# Side-chain replacements in an antibody Fv against a carrier domain-containing protein

The target is a carrier domain-containing protein from Gammaproteobacteria.

Target sequence: MNIATVVNSVIGELTDFEIDRITEQTLISDIHLVSLDYVSIQVALKKELGISIDVNKLPTANLNTIGEFYQFCREASV

Starting heavy chain (HC) and light chain (LC), each numbered sequentially: VH: QVQLQESGPGLVAPSQSLSITCTVSGFSLTSYDVNWVRQPPGKGLEWLGMIYPKGGTYYNSALKSRLSISKDNSKSQVFLKMNSLHTDDTARYYCARQYWFILDYWGQGTTLTVSS VL: DIVLTQSPASLSASVGETVTITCRASGNVYNFLAWYQQKQGKSPQLLVYYASSLADGVPSRFSGSGSGTQYSLKINSLQPEDFGSYYCQHLLTPPWTFGGGTKLEIK

In silico complex, binder last:
Amino acid sequence: MNIATVVNSVIGELTDFEIDRITEQTLISDIHLVSLDYVSIQVALKKELGISIDVNKLPTANLNTIGEFYQFCREASV
Amino acid sequence: QVQLQESGPGLVAPSQSLSITCTVSGFSLTSYDVNWVRQPPGKGLEWLGMIYPKGGTYYNSALKSRLSISKDNSKSQVFLKMNSLHTDDTARYYCARQYWFILDYWGQGTTLTVSS
Amino acid sequence: DIVLTQSPASLSASVGETVTITCRASGNVYNFLAWYQQKQGKSPQLLVYYASSLADGVPSRFSGSGSGTQYSLKINSLQPEDFGSYYCQHLLTPPWTFGGGTKLEIK
Repeated sequence: MNIATVVNSVIGELTDFEIDRITEQTLISDIHLVSLDYVSIQVALKKELGISIDVNKLPTANLNTIGEFYQFCREASV
Repeated sequence: QVQLQESGPGLVAPSQSLSITCTVSGFSLTSYDVNWVRQPPGKGLEWLGMIYPKGGTYYNSALKSRLSISKDNSKSQVFLKMNSLHTDDTARYYCARQYWFILDYWGQGTTLTVSS
Repeated sequence: DIVLTQSPASLSASVGETVTITCRASGNVYNFLAWYQQKQGKSPQLLVYYASSLADGVPSRFSGSGSGTQYSLKINSLQPEDFGSYYCQHLLTPPWTFGGGTKLEIK
């Protein structure tokens, strides 16, 4: 299971966004995530992949697309 | 330069409806959320609702039946409509830009007085 | 809905003093808590986000702290421009409610 699969699964559970339409160029702002959804993603990434993301860094990481969010998560994996 | 500017009717009679306009510049409504907040004279801030880039909305639970938020991306305008006004709706109304979990820019606010 | 209770509702202090304002949430807000300053007659301005991160241009004499349901804003060595009202807000899930506010007055 990879980062994109884990993240998109959480998006599909928590939002009405059609996850089949997600590409790496999909804008994060189009998905309508709230702060609690990012907590759910953080928990899922830790549980499934052992990855710990720092939510505090999101506003300063210059993330616009979901592909950039996946890379943010990859960079958090040690 | 990011700016938000509210405009509205100023004075409205009870039981009527109002529309307040938030005109934005320096950013696109297709990329940022916009929130509405009000402040009755001498009182605290009350969150009213918000609109997403694609048009989804959330509202204050107590006011939801009377509120509607919409926008026109091409005009850079966000609209707050409120029905069935009463004197307790007298307040200064603000719009604010949201980026992630931050309300970073606020308008100057516009005063609405509801008086019979 | 998550309710935010600020205390104190008001306080008076002198320039140079250190003050602390608290915000208690009715449920865990996972550090998605912001602090705003509002000077009389002006719009609110963001001071702190994510419980402890200072917004751009905010002096280092301001600091936020806390976790879970208990959060604080500390102002070291008060300056004349710090007098006004302070509000907390959670941004976990809608509705994004505000605390009742704290009015900080000069003696």

All structures and binding effects are computed rather than measured, and may be mistaken.

## HC Tyr52Trp

HC Tyr52, in CDR-H2, rests against His32 in a target loop. Swapped into the starting design, tryptophan boosts predicted binding. It keeps the contact and adds a hydrogen bond to His32, although LC Leu92 stops packing against target Ser35. The larger indole probably fits the histidine better. This variant becomes the working design.

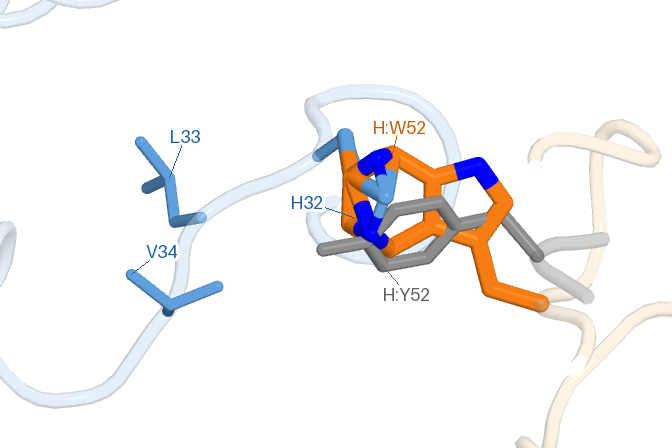
HC Tyr52Trp, with the old side chain in gray, the new one in orange, and target His32, Leu33 and Val34 in blue. These views use one predicted model apiece and draw its polar contacts as dashes; some don't hold up in repeat predictions, and the text doesn't count them.

## HC Ile102Leu

HC Ile102, in CDR-H3, touches Pro59 in a target helix. The leucine variant is predicted to associate about as readily as the working design. Leucine retains the contact, and LC Tyr49 also reaches Pro59. Either aliphatic isomer seems to suit the nonpolar proline ring. Isoleucine stays.

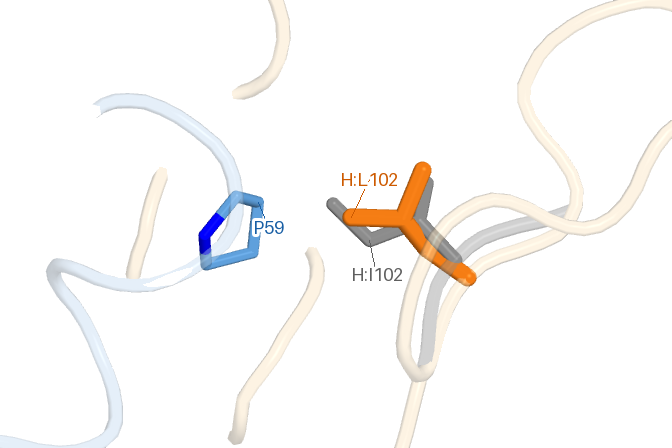
HC Ile102Leu beside target Pro59.

## LC Ser53Asn + Thr93Gln

LC Ser53 hydrogen-bonds to target Asn56, and LC Thr93 lies against target Leu36. It would seem that the pair leaves predicted affinity higher. Both longer polar side chains keep these contacts, while HC Phe101 loses target Val55. The contacts do not explain the gain, and neither replacement can be credited alone. Both enter the working design.

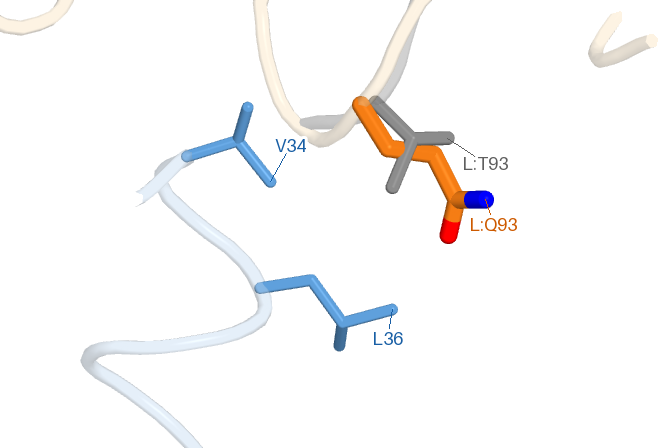
LC Thr93Gln with target Val34 and Leu36.

## HC Phe101Trp + LC Tyr50Val

HC Phe101 contacts target Pro59, while LC Tyr50 covers target Val55 and Asn56. In summary, the pair is a predicted setback. Trp101 reaches additionally to target Ser35, Tyr38 and Leu58, but Val50 touches only Asn56. LC Asn53 loses its hydrogen bond, and HC Trp100 loses target Leu63. These losses may outweigh the added packing. Neither replacement is kept.

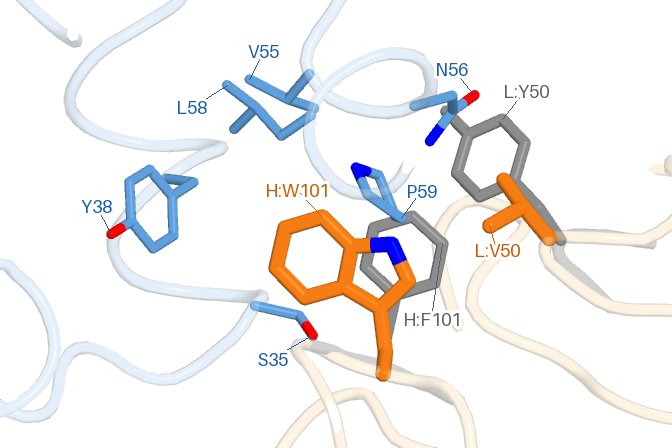
HC Phe101Trp + LC Tyr50Val with target Ser35, Tyr38, Val55, Asn56, Leu58 and Pro59.

## LC Tyr30Phe + Leu91Met

LC Tyr30 sits against Val39 in a target helix, and the LC Leu91 backbone hydrogen-bonds to target Ser35. Carrying both replacements, the binder forms a weaker modelled interaction than the working design. Both contacts persist, leaving the decline unexplained. The pair is dropped.

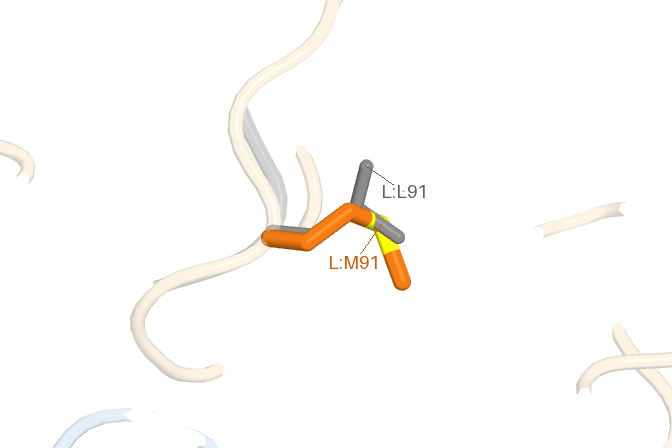
LC Leu91Met, with no target residue close enough to be drawn.

## LC Tyr30Leu

Leucine replaces the LC Tyr30 ring that meets target Val39. Introduced into the working design, it scarcely alters predicted binding. Leucine still reaches Val39, suggesting that this nonpolar contact requires neither a ring nor a hydroxyl. Tyrosine is retained.

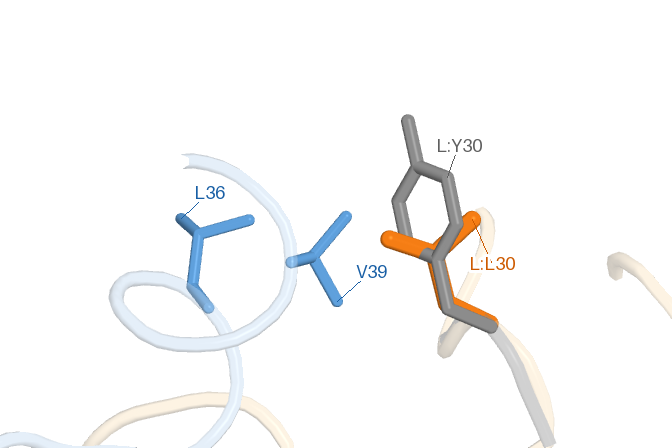
LC Tyr30Leu with target Leu36 and Val39.

## HC Tyr99Gln + LC Leu91Arg

HC Tyr99 packs against target Pro59, and LC Leu91 binds target Ser35 through its backbone. The variant is predicted to associate far less readily than the working design. Gln99 only grazes Pro59, and HC Ile102 loses it. Arg91 keeps the backbone bond, and HC Trp100 gains a hydrogen bond to the target Leu58 backbone. Reduced cover of the proline, a poorly accommodated charge, or both could be responsible. The pair is discarded.

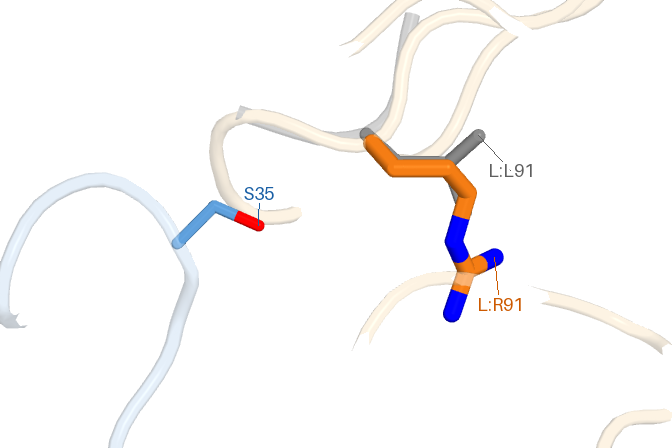
LC Leu91Arg beside target Ser35.

## HC Trp100Val + Phe101Trp

HC Trp100 spans target Ile28, Tyr38, Leu58, Pro59 and Leu63, while HC Phe101 touches Pro59. The pair appears to leave computed affinity much lower. Val100 reaches only Pro59. Trp101 spreads over target Ser35, Tyr38, Val55, Leu58 and Pro59, but apparently cannot substitute for a large ring at position 100 on this hydrophobic patch. The working design is unchanged.

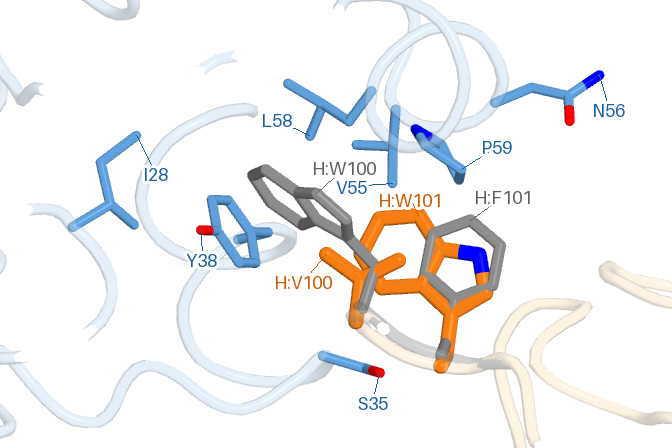
HC Trp100Val + Phe101Trp with target Ile28, Ser35, Tyr38, Val55, Asn56, Leu58 and Pro59.

## HC Pro53Phe + LC Tyr30Ile

HC Pro53 abuts Ser29 in a target helix, and LC Tyr30 meets target Val39. Overall, the prediction is a large setback. Both contacts survive, but HC Trp100 loses target Leu63. Phenylalanine may be too bulky beside Ser29, or β-branched isoleucine may fit poorly; the two effects cannot be separated. Neither is adopted.

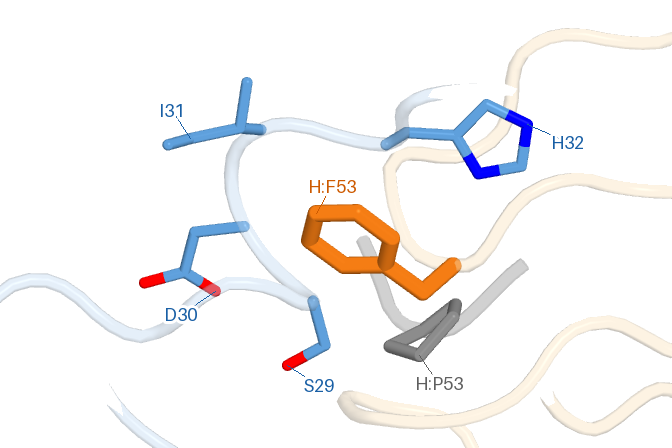
HC Pro53Phe with target Ser29, Asp30, Ile31 and His32.

## HC Pro53Val + LC Trp96Tyr

HC Pro53 touches target Ser29, and LC Trp96 touches Val34 in a target loop. With both replacements, the binder forms a stronger predicted interaction than the working design. Val53 maintains the Ser29 contact. Tyr96 makes little contact with Val34, which LC Gln93 now packs against. A compact residue at Ser29 or repacking around Val34 may account for the gain. Both replacements are carried forward.

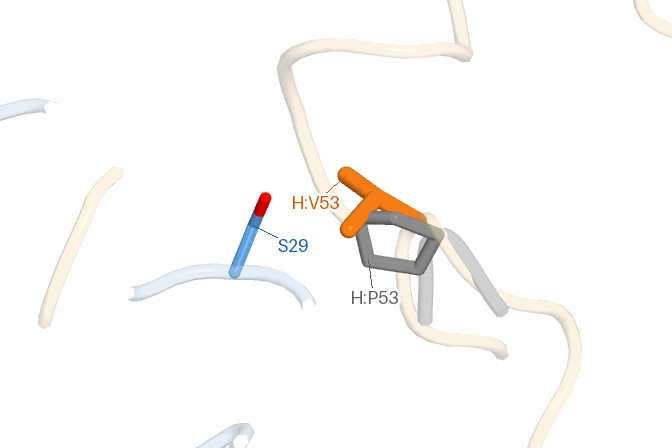
HC Pro53Val beside target Ser29.

## LC Tyr30Arg + Phe32Tyr

LC Tyr30 contacts target Val39, and LC Phe32 lies across target Ser35, Val39 and Val55. Placed in the working design, the replacements severely impair predicted binding. Arg30 still meets Val39, but Tyr32 loses Val55 and LC Gln93 loses target Val34. A charge and an added hydroxyl plausibly suit this valine-rich surface poorly. Both are left out.

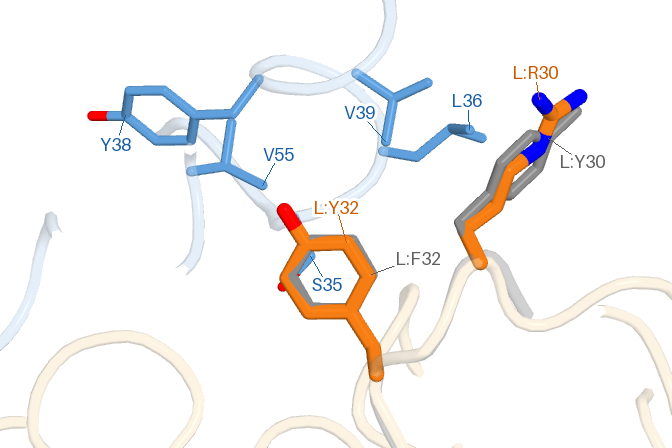
LC Tyr30Arg + Phe32Tyr with target Ser35, Leu36, Tyr38, Val39 and Val55.

## HC Gly56Pro + LC Tyr30Leu

HC Gly56 has no stable target contact, whereas LC Tyr30 rests on target Val39. This variant is expected to associate about as readily as the working design. Leu30 keeps Val39, Pro56 reaches target His32, and HC Lys54 takes over target Ser29 from HC Val53. LC Phe32 loses target Val55, so gains and losses may cancel. The pair is not retained.

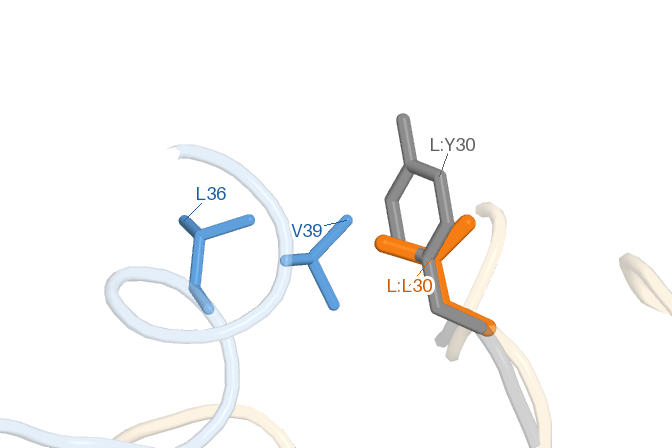
LC Tyr30Leu alongside target Leu36 and Val39.

## HC Trp52Tyr + Ile102Thr

HC Trp52 packs against target His32, and HC Ile102 against target Pro59. The pair seems to leave predicted affinity lower. Tyr52 still touches His32, but Thr102 has no lasting target contact and HC Trp100 loses target Leu63. HC Phe101 gains target Ser35, Val55 and Leu58. The decline fits the earlier preference for Trp52, and the smaller, polar threonine may contribute. The working design stands.

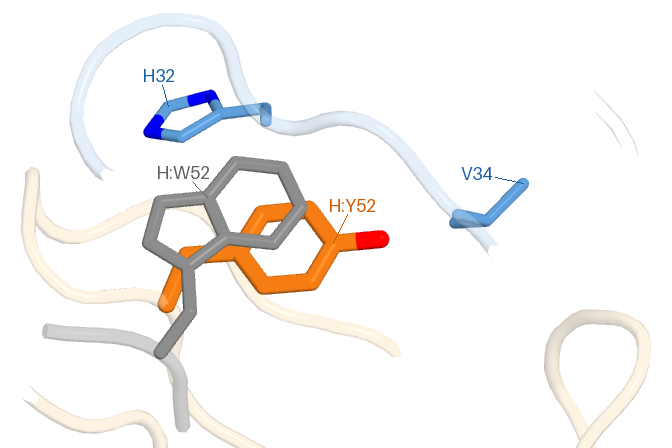
HC Trp52Tyr with target His32 and Val34.

## HC Ile102Leu + LC Tyr30Leu

HC Ile102 and LC Tyr30 contact target Pro59 and Val39, respectively. On balance, the change is predicted to be neutral. Both leucines keep these contacts, LC Tyr49 gains Pro59, and LC Gln93 loses target Val34. As with each replacement alone, leucine seems to supply adequate nonpolar surface. Neither is taken forward.

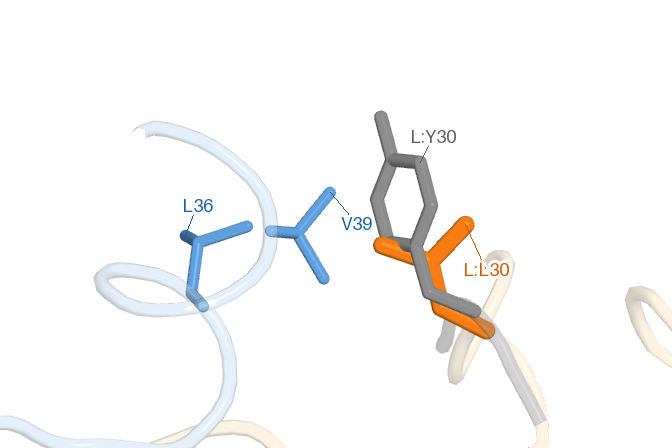
LC Tyr30Leu near target Leu36 and Val39.

## HC Asp33Ile + Phe101Tyr

HC Asp33 makes no persistent target contact, and HC Phe101 touches target Pro59. Carrying this pair, the binder forms a modelled interaction that roughly matches that of the working design. Ile33 likewise makes no lasting contact. Tyr101 keeps Pro59 and hydrogen-bonds to the backbone of target Val55 and Asn56, perhaps only repaying the cost of removing water from those groups. The pair is set aside.

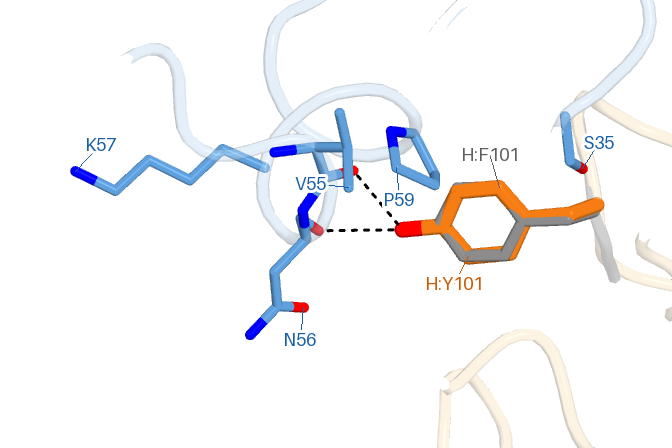
HC Phe101Tyr with target Ser35, Val55, Asn56, Lys57 and Pro59.

## Final design and target preferences

The best design combines HC Tyr52Trp + Pro53Val with LC Ser53Asn + Thr93Gln + Trp96Tyr. It is predicted to bind far better than the start, with a confidently modelled interface.

Final sequence: VH: QVQLQESGPGLVAPSQSLSITCTVSGFSLTSYDVNWVRQPPGKGLEWLGMIWVKGGTYYNSALKSRLSISKDNSKSQVFLKMNSLHTDDTARYYCARQYWFILDYWGQGTTLTVSS VL: DIVLTQSPASLSASVGETVTITCRASGNVYNFLAWYQQKQGKSPQLLVYYASNLADGVPSRFSGSGSGTQYSLKINSLQPEDFGSYYCQHLLQPPYTFGGGTKLEIK

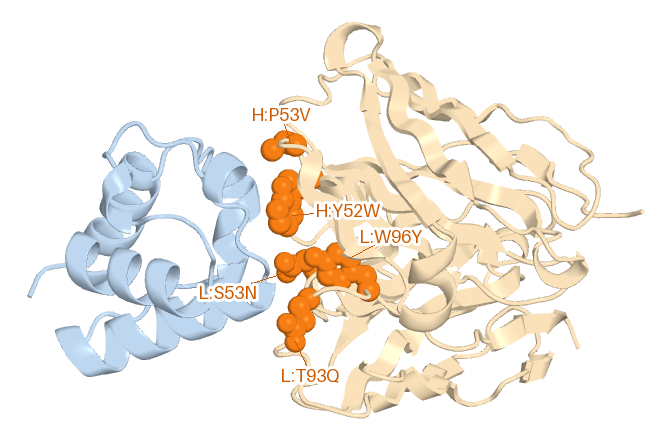
The final complex, with the target in pale blue, the binder in pale orange, and side chains that differ from the start as orange spheres.

The predictions favor a hydrophobic center. HC Trp100 covers target Tyr38, Leu58, Pro59 and Leu63, while aromatic HC residues 99 and 101 and isoleucine or leucine at HC 102 also meet Pro59. LC Phe32 lies across target Ser35, Val39 and Val55, with tyrosine or leucine at LC 30 on Val39.

Around this center, the models favor HC Trp52 at target His32 and compact HC Val53 at Ser29, with HC Lys54 forming a salt bridge to Asp30. LC Tyr50 and polar Asn53 engage target Asn56. The LC 91 and 92 backbones hold target Ser35, the latter also Leu36, and LC Gln93 meets Val34, with tyrosine preferred at LC 96 when paired with HC Val53.

The predictions argue against smaller side chains at HC 99, HC 100 or LC 50, threonine at HC 102, tryptophan at HC 101, a bulky ring at HC 53, tyrosine at LC 32, and arginine at LC 30 or 91. Each of these cautions rests on paired replacements, so individual effects remain uncertain.